# Mutations in an antibody Fv designed against archaeal ribonuclease P

The target was a protein from archaeal ribonuclease P, the enzyme that trims the 5′ ends of precursor tRNAs. Its site was largely helical, with aliphatic side chains lying among polar and charged ones.

Target sequence: MGKRGKRSRTPKAQRTANARQIQSSLIHLLEVTESKDSILAHSSAKQILSLSRKHRLSLPSKAKSLLCRKCEIPFVYGSNVRTRIKNGMKIVTCLSCQNIRRYVVK

Starting Fv, heavy and light chains: VH: QVQLVQSGAEVKKPGSSVKVSCKASGGFLFFPLTHWVRQAPGQGLEWMGIILPLFRFEYYNQRFKGRVTITADESTSTAYMELSSLRSEDTAVYYCAREIYDGSKGYIYFVWGQGTLVTVSS VL: DIVMTQTPLSLSVTPGQPASISCRSSQSFLDDNGDTYFHWYLQKPGQSPQLLIYEVSNRFSGVPDRFSGSGSGTDFTLKISRVEAEDVGVYYCMQLLKLRLTFGQGTKLEIK

The two are predicted to dock like this:
């Protein structure tokens, strides 16, 4: 286990908490943006996923409904994503990369 | 815990400009969205525009027809709203409002500044 | 443009009695993929707006449990189960949609 060059002045727990706050704010921005196919929406989707990878944060369920975890694009319902309900499962298909995710319906 | 402090009241002549500041302090200060809202005497709230400093993006209410400019200085946690070509109907209290993520509570809410009265009179 | 219509515009209530304020949006929150960013604010005389209810039904910290919010789609309601003297002021519904804040006209609550 290598040390981080010079020690950070912000504890790791605080850096993780800050990253979670930034990620939640970006998820909110992605949700309220004027167009899901905008530069803002694409940048937000990429940053949300980057924060999860960098800080080993589980992706919140709200983010899972707003973006493709594989190709990292924002979902535009009626365009690049298909949702179906089958056998108590919500099936989400990214039409850009054909990635499929399945979620239990409540 | 986050507080927004706005610049003081101003008296302006028609045709001039005003620039109102909004400084944030306390707590975690990440700002995905900052709005400007005004309230004329005895009237409701009117949205003027928004800035997203992370993306260097601004979006304005078209009623102001290019008279509003919203900027931010991230190093000082300060947002600015400038309204040009002032008219008497621009007399109002001007508010900033910022979205804040409360990590202890796990939600996003709006914090409002105390308001800045701008009076436009000859 | 999104228009939010509050009713009534004025309320005069005897202390201890309930009050109800409605807000209707011209544009629906039909998207199942996110939260509904619909909020209720109280502006007391001489003060900035203060948050009461966020995301339709969640009371903000320190807000008494006599305040409750409900609704979906285009129709939202704020209820005060027992009005107290400190509840006077103007109540606004507010919506965040498409990066824009939209406000209702306000409902002035007074004590009879």
């Amino acid at each position: 286990m290598g040390k981080r060059g010079k020690r950070s002045r912000t504890p790791k727990a605080q850096r993780t908490a800050n990253a979670r706050q930034i990620q939640s704010s970006l998820i909110h921005l992605l949700e309220v943006t004027e167009s899901k196919d905008s530069i803002l929406a694409h940048s937000s989707a990429k940053q949300i996923l980057s924060l999860s990878r960098k800080h080993r944060l589980s992706l919140p369920s709200k983010a899972k409904s707003l973006l493709c975890r594989k190709c990292e694009i924002p979902f535009v319902y009626g365009s690049n994503v298909r949702t179906r309900i089958k056998n108590g499962m919500k099936i989400v298909t990214c039409l850009s990369c054909q990635n499929i995710r399945r979620y239990v319906v409540k | 815990q986050v507080q927004l402090v706005q610049s003081g009241a101003e008296v302006k002549k028609p045709g001039s400009s005003v620039k109102v500041s909004c400084k944030a302090s306390g707590g975690f200060l990440f700002f995905p969205l900052t709005h400007w809202v005004r309230q004329a005497p005895g009237q409701g709230l009117e949205w003027m525009g928004i800035i997203l400093p992370l993306f260097r993006f601004e979006y304005y209410n078209q009623r102001f027809k290019g008279r509003v400019t919203i900027t931010a200085d991230e190093s000082t946690s300060t947002a600015y709203m400038e309204l040009s070509s002032l008219r008497s109907e621009d007399t109002a209290v001007y508010y900033c409002a910022r979205e804040i993520y409360d990590g202890s509570k796990g939600y996003i809410y709006f914090v409002w500044g105390q308001g800045t009265l701008v009076t436009v009179s000859s | 443009d999104i228009v939010m219509t509050q009713t009534p515009l004025s309320l005069s209530v005897t202390p201890g009695q309930p009050a109800s304020i409605s807000c209707r949006s011209s544009q629906s929150f039909l998207d199942d993929n996110g939260d509904t960013y619909f909020h209720w604010y109280l502006q007391k005389p001489g003060q900035s707006p203060q948050l009461l209810i966020y995301e339709v039904s969640n009371r903000f910290s320190g807000v008494p449990d006599r305040f409750s919010g409900s609704g979906s789609g285009t129709d939202f309601t704020l209820k005060i189960s027992r009005v107290e003297a400190e509840d006077v002021g103007v109540y606004y519904c507010m919506q965040l949609l498409k990066l824009r804040l939209t406000f209702g006209q306000g409902t002035k609550l007074e004590i009879k």

Numbering is sequential along each chain and follows no antibody convention. All structures and outcomes here were computed rather than measured, and real binding may differ. Each variant was made from, and compared with, the best design so far, called the template.

## Variant 1: heavy 101

The first mutation was Y to L at heavy position 101, in CDR-H3, where the tyrosine lay against target Q21 and S24. It was predicted to be deleterious. The leucine could not be placed reliably, but a flat ring may have suited this polar surface better.

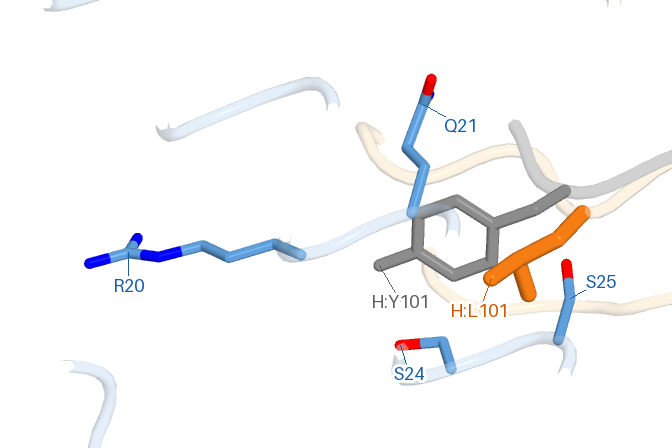
Y to L at heavy position 101 near target Q21 and S24, with the old side chain gray, the new one orange and target residues blue. The close-ups each come from a single predicted structure, whose polar contacts are dashed; the discussion ignores those that don't recur across predictions.

## Variant 2: light 37

Light Y37, in CDR-L1, hydrogen-bonded to target H28 and E31 and rested against both and V32. Changing Y to D at this position was predicted to be strongly deleterious. No dependable structure emerged; aspartate probably lacked the ring's reach and brought negative charge toward target E31.

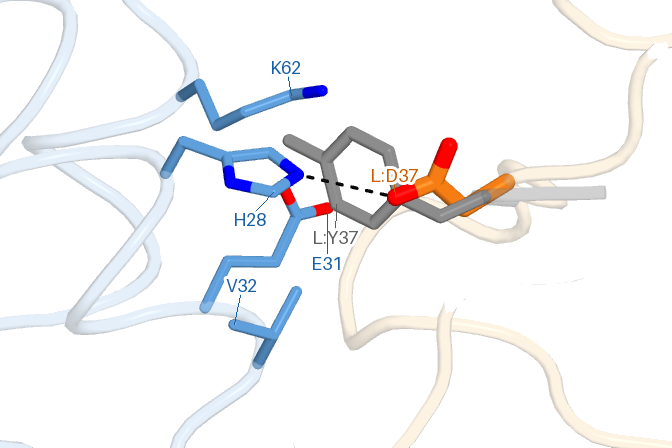
Y to D at light position 37, with target H28, E31 and V32.

## Variant 3: light 37

Y to E at light position 37 replaced the same tyrosine beside target H28, E31 and V32. This too was predicted to be strongly deleterious, and its contacts were uncertain. The longer acid offered no rescue, suggesting that charge or the missing ring mattered more than length.

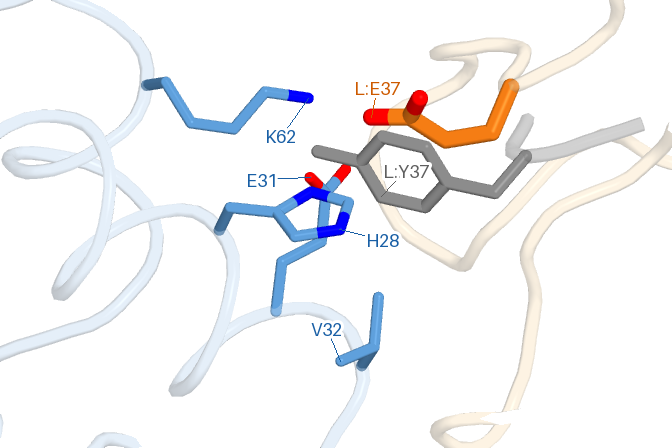
Y to E at light position 37, with target H28, E31 and V32.

## Variant 4: light 34

G to A at light position 34 altered a CDR-L1 residue that only grazed target E31. The predicted effect was neutral, and the template was kept. Alanine made fuller contact with E31, but a methyl group beside a charged side chain apparently added little.

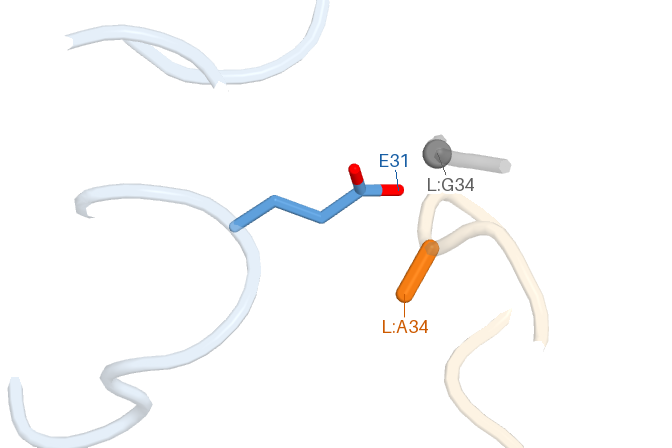
G to A at light position 34, beside target E31.

## Variant 5: heavy 28, 52 and 103; light 99

The heavy chain received F to L at position 28, L to I at 52 and G to S at 103, and the light chain L to V at 99. Heavy F28 had touched target N18, Q21 and I22, heavy L52 had met L29 and L40, and heavy G103 had brushed Q21. Light L99 had contacted target V32 and T33, sharing a backbone hydrogen bond with V32.

Together the mutations were predicted to be deleterious. The binding geometry was unresolved, and no single change could be blamed.

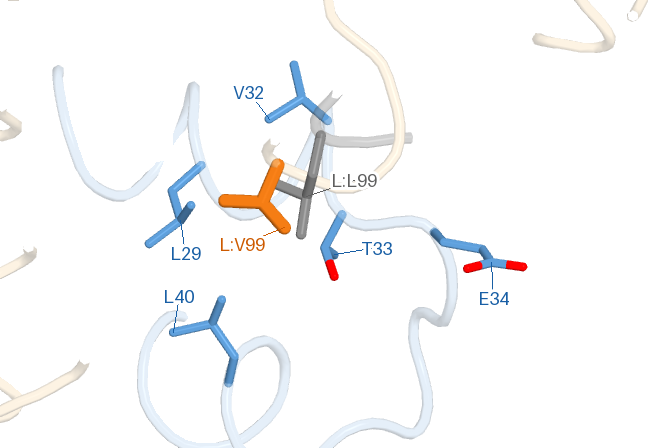
L to V at light position 99, with target V32 and T33.

## Variant 6: heavy 32, 55 and 108; light 96

This variant combined P to A at heavy position 32, F to L at heavy 55, I to E at heavy 108 and L to A at light 96. On the target, the proline had touched S25, the phenylalanine L26, L29, L40 and S43, the isoleucine H28 and the leucine V32.

The set was predicted to be deleterious and gave no trustworthy pose. Removing nonpolar surface at several points was a plausible cause.

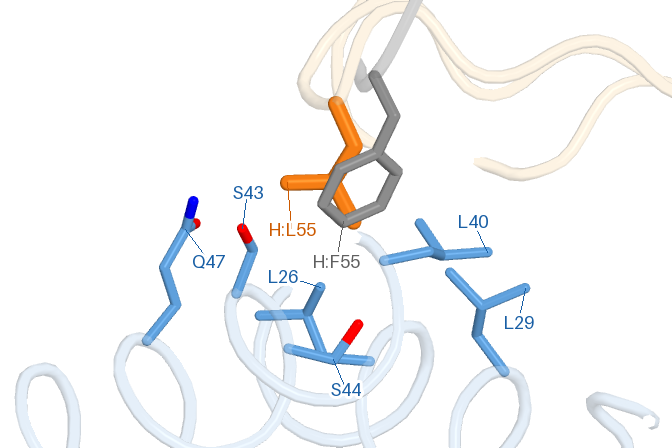
F to L at heavy position 55, with target L26, L29, L40 and S43.

## Variant 7: heavy 108

I to Q at heavy position 108, a CDR-H3 residue resting on target H28, was predicted to be neutral and was not retained. Glutamine kept that contact and hydrogen-bonded to target H28 and the S24 backbone. The new bonds may only have repaid the cost of stripping water from the amide.

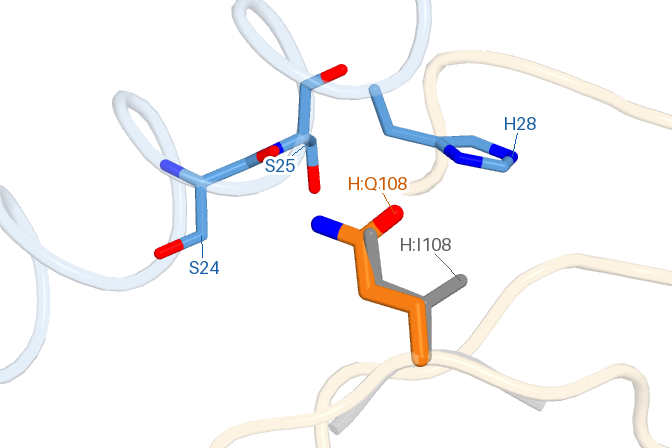
I to Q at heavy position 108, with target S24, S25 and H28.

## Variant 8: heavy 55 and 103; light 33 and 99

F to G at heavy position 55 and G to K at heavy 103 accompanied N to Y at light 33 and L to M at light 99. Heavy F55 had covered the target's leucine patch (L26, L29 and L40), and heavy G103 had skimmed Q21. Light N33 had hydrogen-bonded to target S65 and Y77, while light L99 had met V32 and T33.

The predicted effect was strongly deleterious, with no reliable arrangement of the complex. Uncovering the leucine patch may have contributed, although that change was not isolated.

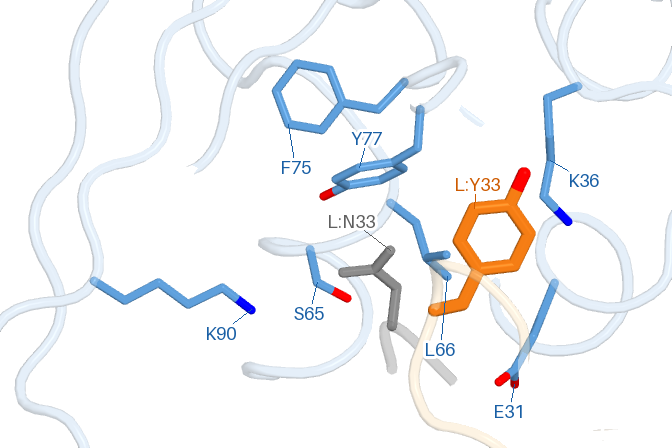
N to Y at light position 33, overlaid on the template's pose, with target S65 and Y77.

## Variant 9: heavy 108

I to L at heavy position 108 moved the branch point of the side chain adjoining target H28. It was predicted to be deleterious. The new contacts could not be established, but since glutamine had been tolerated, shape probably counted for more than hydrophobicity.

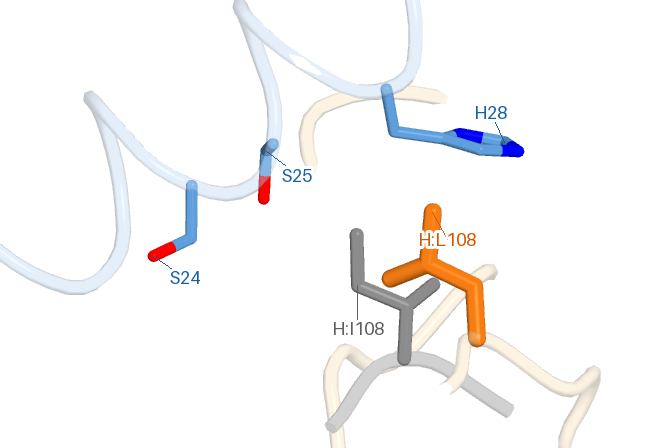
I to L at heavy position 108, with target S24, S25 and H28.

## Variant 10: heavy 52

Heavy L52, in CDR-H2, lay against target L29 and L40. L to I at this position was predicted to be beneficial, and the variant became the template. Isoleucine touched the same residues, so the contacts did not explain the gain.

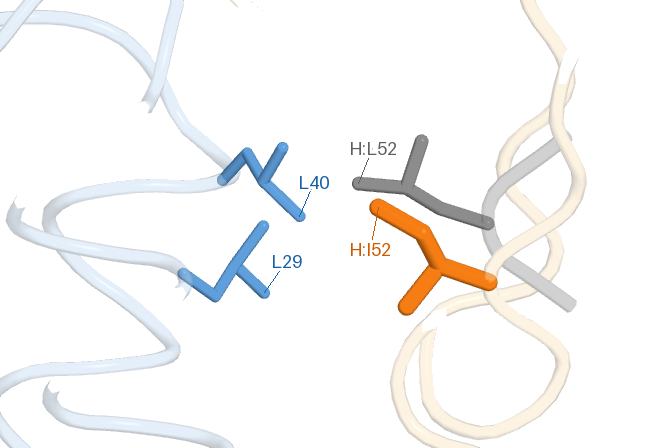
L to I at heavy position 52, with target L29 and L40.

## Variant 11: heavy 55

F to L at heavy position 55 was now made alone, replacing the CDR-H2 ring that spanned target L26, L29, L40, S43 and S44. The mutation was predicted to be strongly deleterious. Its pose was uncertain; within this template, leucine may have been too small to cover the patch.

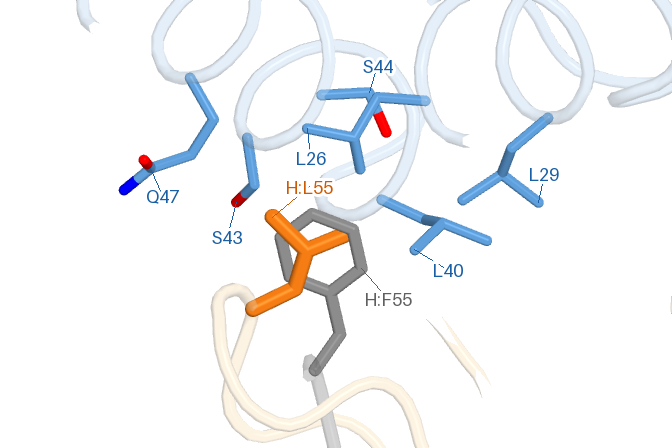
F to L at heavy position 55, with target L26, L29, L40, S43 and S44.

## Variant 12: heavy 28 and 108; light 96 and 98

The mutations were F to L at heavy position 28, I to L at heavy 108, L to I at light 96 and K to E at light 98. The old heavy residues had touched target N18, Q21, I22 and H28. In CDR-L3, light L96 had met target V32, and light K98 had bonded to its backbone and lain against E34.

This combination was predicted to be strongly deleterious and could not be positioned with confidence. Heavy L108 had already been unfavorable alone, and an acid near target E34 may have added repulsion.

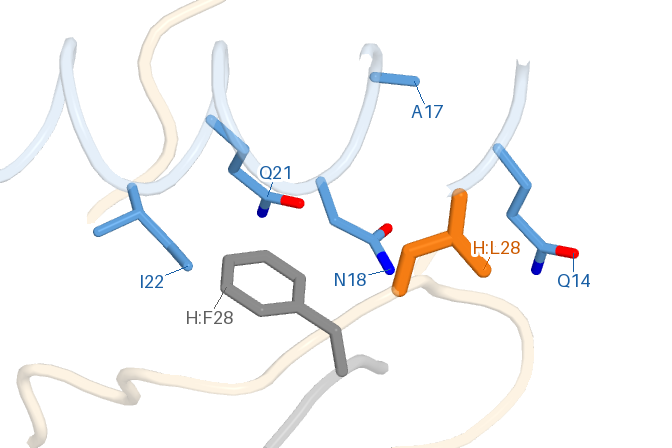
F to L at heavy position 28, with target N18, Q21 and I22.

## Variant 13: heavy 28, 55 and 108; light 101

The heavy chain took F to T at position 28, F to L at 55 and I to Y at 108, and the light chain L to P at 101. Heavy F28 had contacted target N18, Q21 and I22, heavy F55 the leucine patch, and heavy I108 target H28. Light L101 had made no consistent target contact.

Predicted to be beneficial, the whole set entered the template. Heavy Y108 lay against target S24 and H28 and hydrogen-bonded to the S24 backbone. Heavy T28 still touched target N18 and Q21, and heavy L55 met L26, S43 and Q47. Light P101 had no lasting target partner.

Elsewhere, heavy E99 gained a hydrogen bond to target S25, while light D35 and K98 lost backbone bonds to E31 and V32. The Fv may have settled differently, accommodating a leucine at heavy 55 that had been costly alone. No individual mutation could be credited.

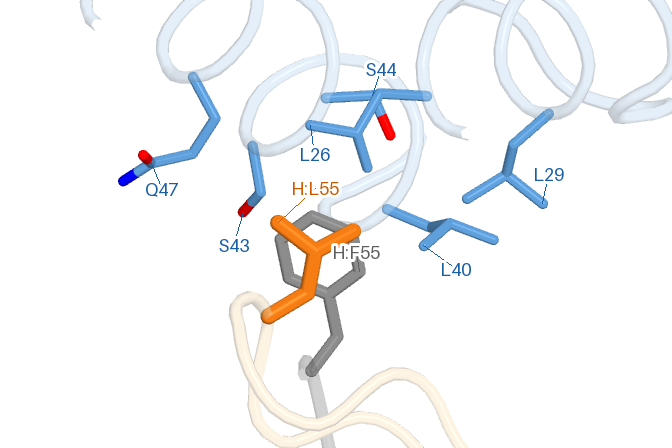
F to L at heavy position 55, with target L26, L29, L40, S43 and Q47.

## Variant 14: heavy 28 and 108; light 96 and 97

T to F at heavy position 28 and Y to E at heavy 108 came with L to Q at light 96 and L to R at light 97. On the target, the threonine had touched N18 and Q21, the tyrosine S24 and H28, and the leucines H28 and, marginally, V32, respectively.

The result was predicted to be strongly deleterious. Heavy F28 additionally reached target A17, and the light substitutions preserved their contacts. Heavy E108 hydrogen-bonded to target S25 and touched H28, while heavy E99 lost its bonds to both. The new acid may have competed with and repelled the existing one, though it was not tested alone.

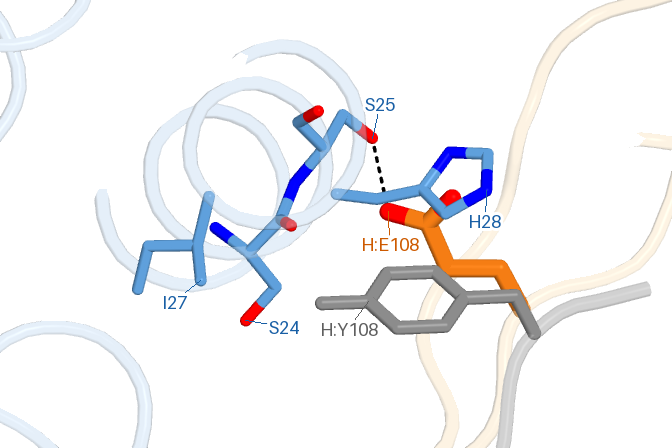
Y to E at heavy position 108, with target S24, S25 and H28.

## Variant 15: heavy 52

I to L at heavy position 52 restored the starting residue where isoleucine now touched only target L29. The reversal was predicted to be beneficial and was kept.

Leucine contacted target L26 instead, heavy F57 reached L29, and the heavy L33 backbone bonded to S25, although heavy E99 and light Y37 lost some contacts. The preferred isomer thus seemed to depend on its neighbors, perhaps including the smaller residue at heavy 55.

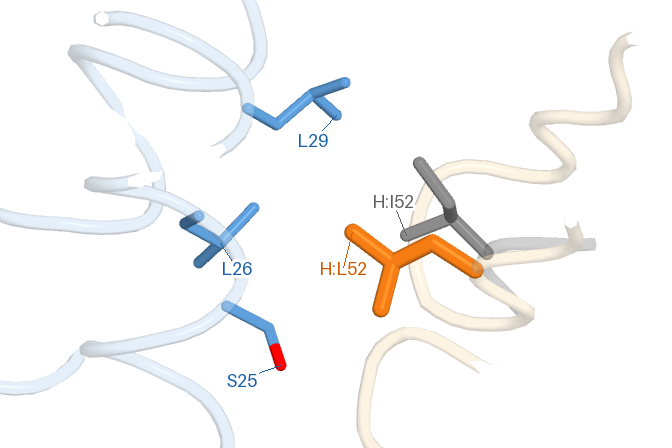
I to L at heavy position 52, with target S25, L26 and L29.

## The resulting design and the target's preferences

Variant 15 was the best overall, predicted to be far better than the start. It differed by heavy T28, L55 and Y108 and light P101.

Final sequence: VH: QVQLVQSGAEVKKPGSSVKVSCKASGGTLFFPLTHWVRQAPGQGLEWMGIILPLLRFEYYNQRFKGRVTITADESTSTAYMELSSLRSEDTAVYYCAREIYDGSKGYYYFVWGQGTLVTVSS VL: DIVMTQTPLSLSVTPGQPASISCRSSQSFLDDNGDTYFHWYLQKPGQSPQLLIYEVSNRFSGVPDRFSGSGSGTDFTLKISRVEAEDVGVYYCMQLLKLRPTFGQGTKLEIK

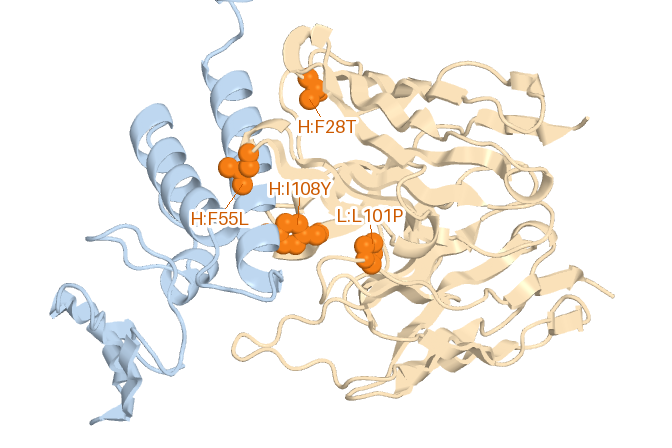
The final complex, with the target pale blue, the binder pale orange and side chains differing from the start as orange spheres.

The predictions favored a hydrophobic CDR-H2, with heavy L52, L54, L55 and F57 together covering target L26, L29 and L40. They also favored aromatic rings along the helix: heavy F30 by target N18, Q21 and I22, heavy Y101 by S24, heavy Y108 by S24 and H28, and light Y37 hydrogen-bonded to E31. Light L96 and L99 added packing against target H28 and V32. Acids fitted where they had partners, as heavy E99 did with target H28 and light D35 with K62.

The predictions disfavored acids at light 37, leucine at heavy 101 or 108 and, less certainly, glutamate at heavy 108. At heavy 52 and 55, the favored nonpolar shape depended on the surrounding residues, so these positions were best judged in combination.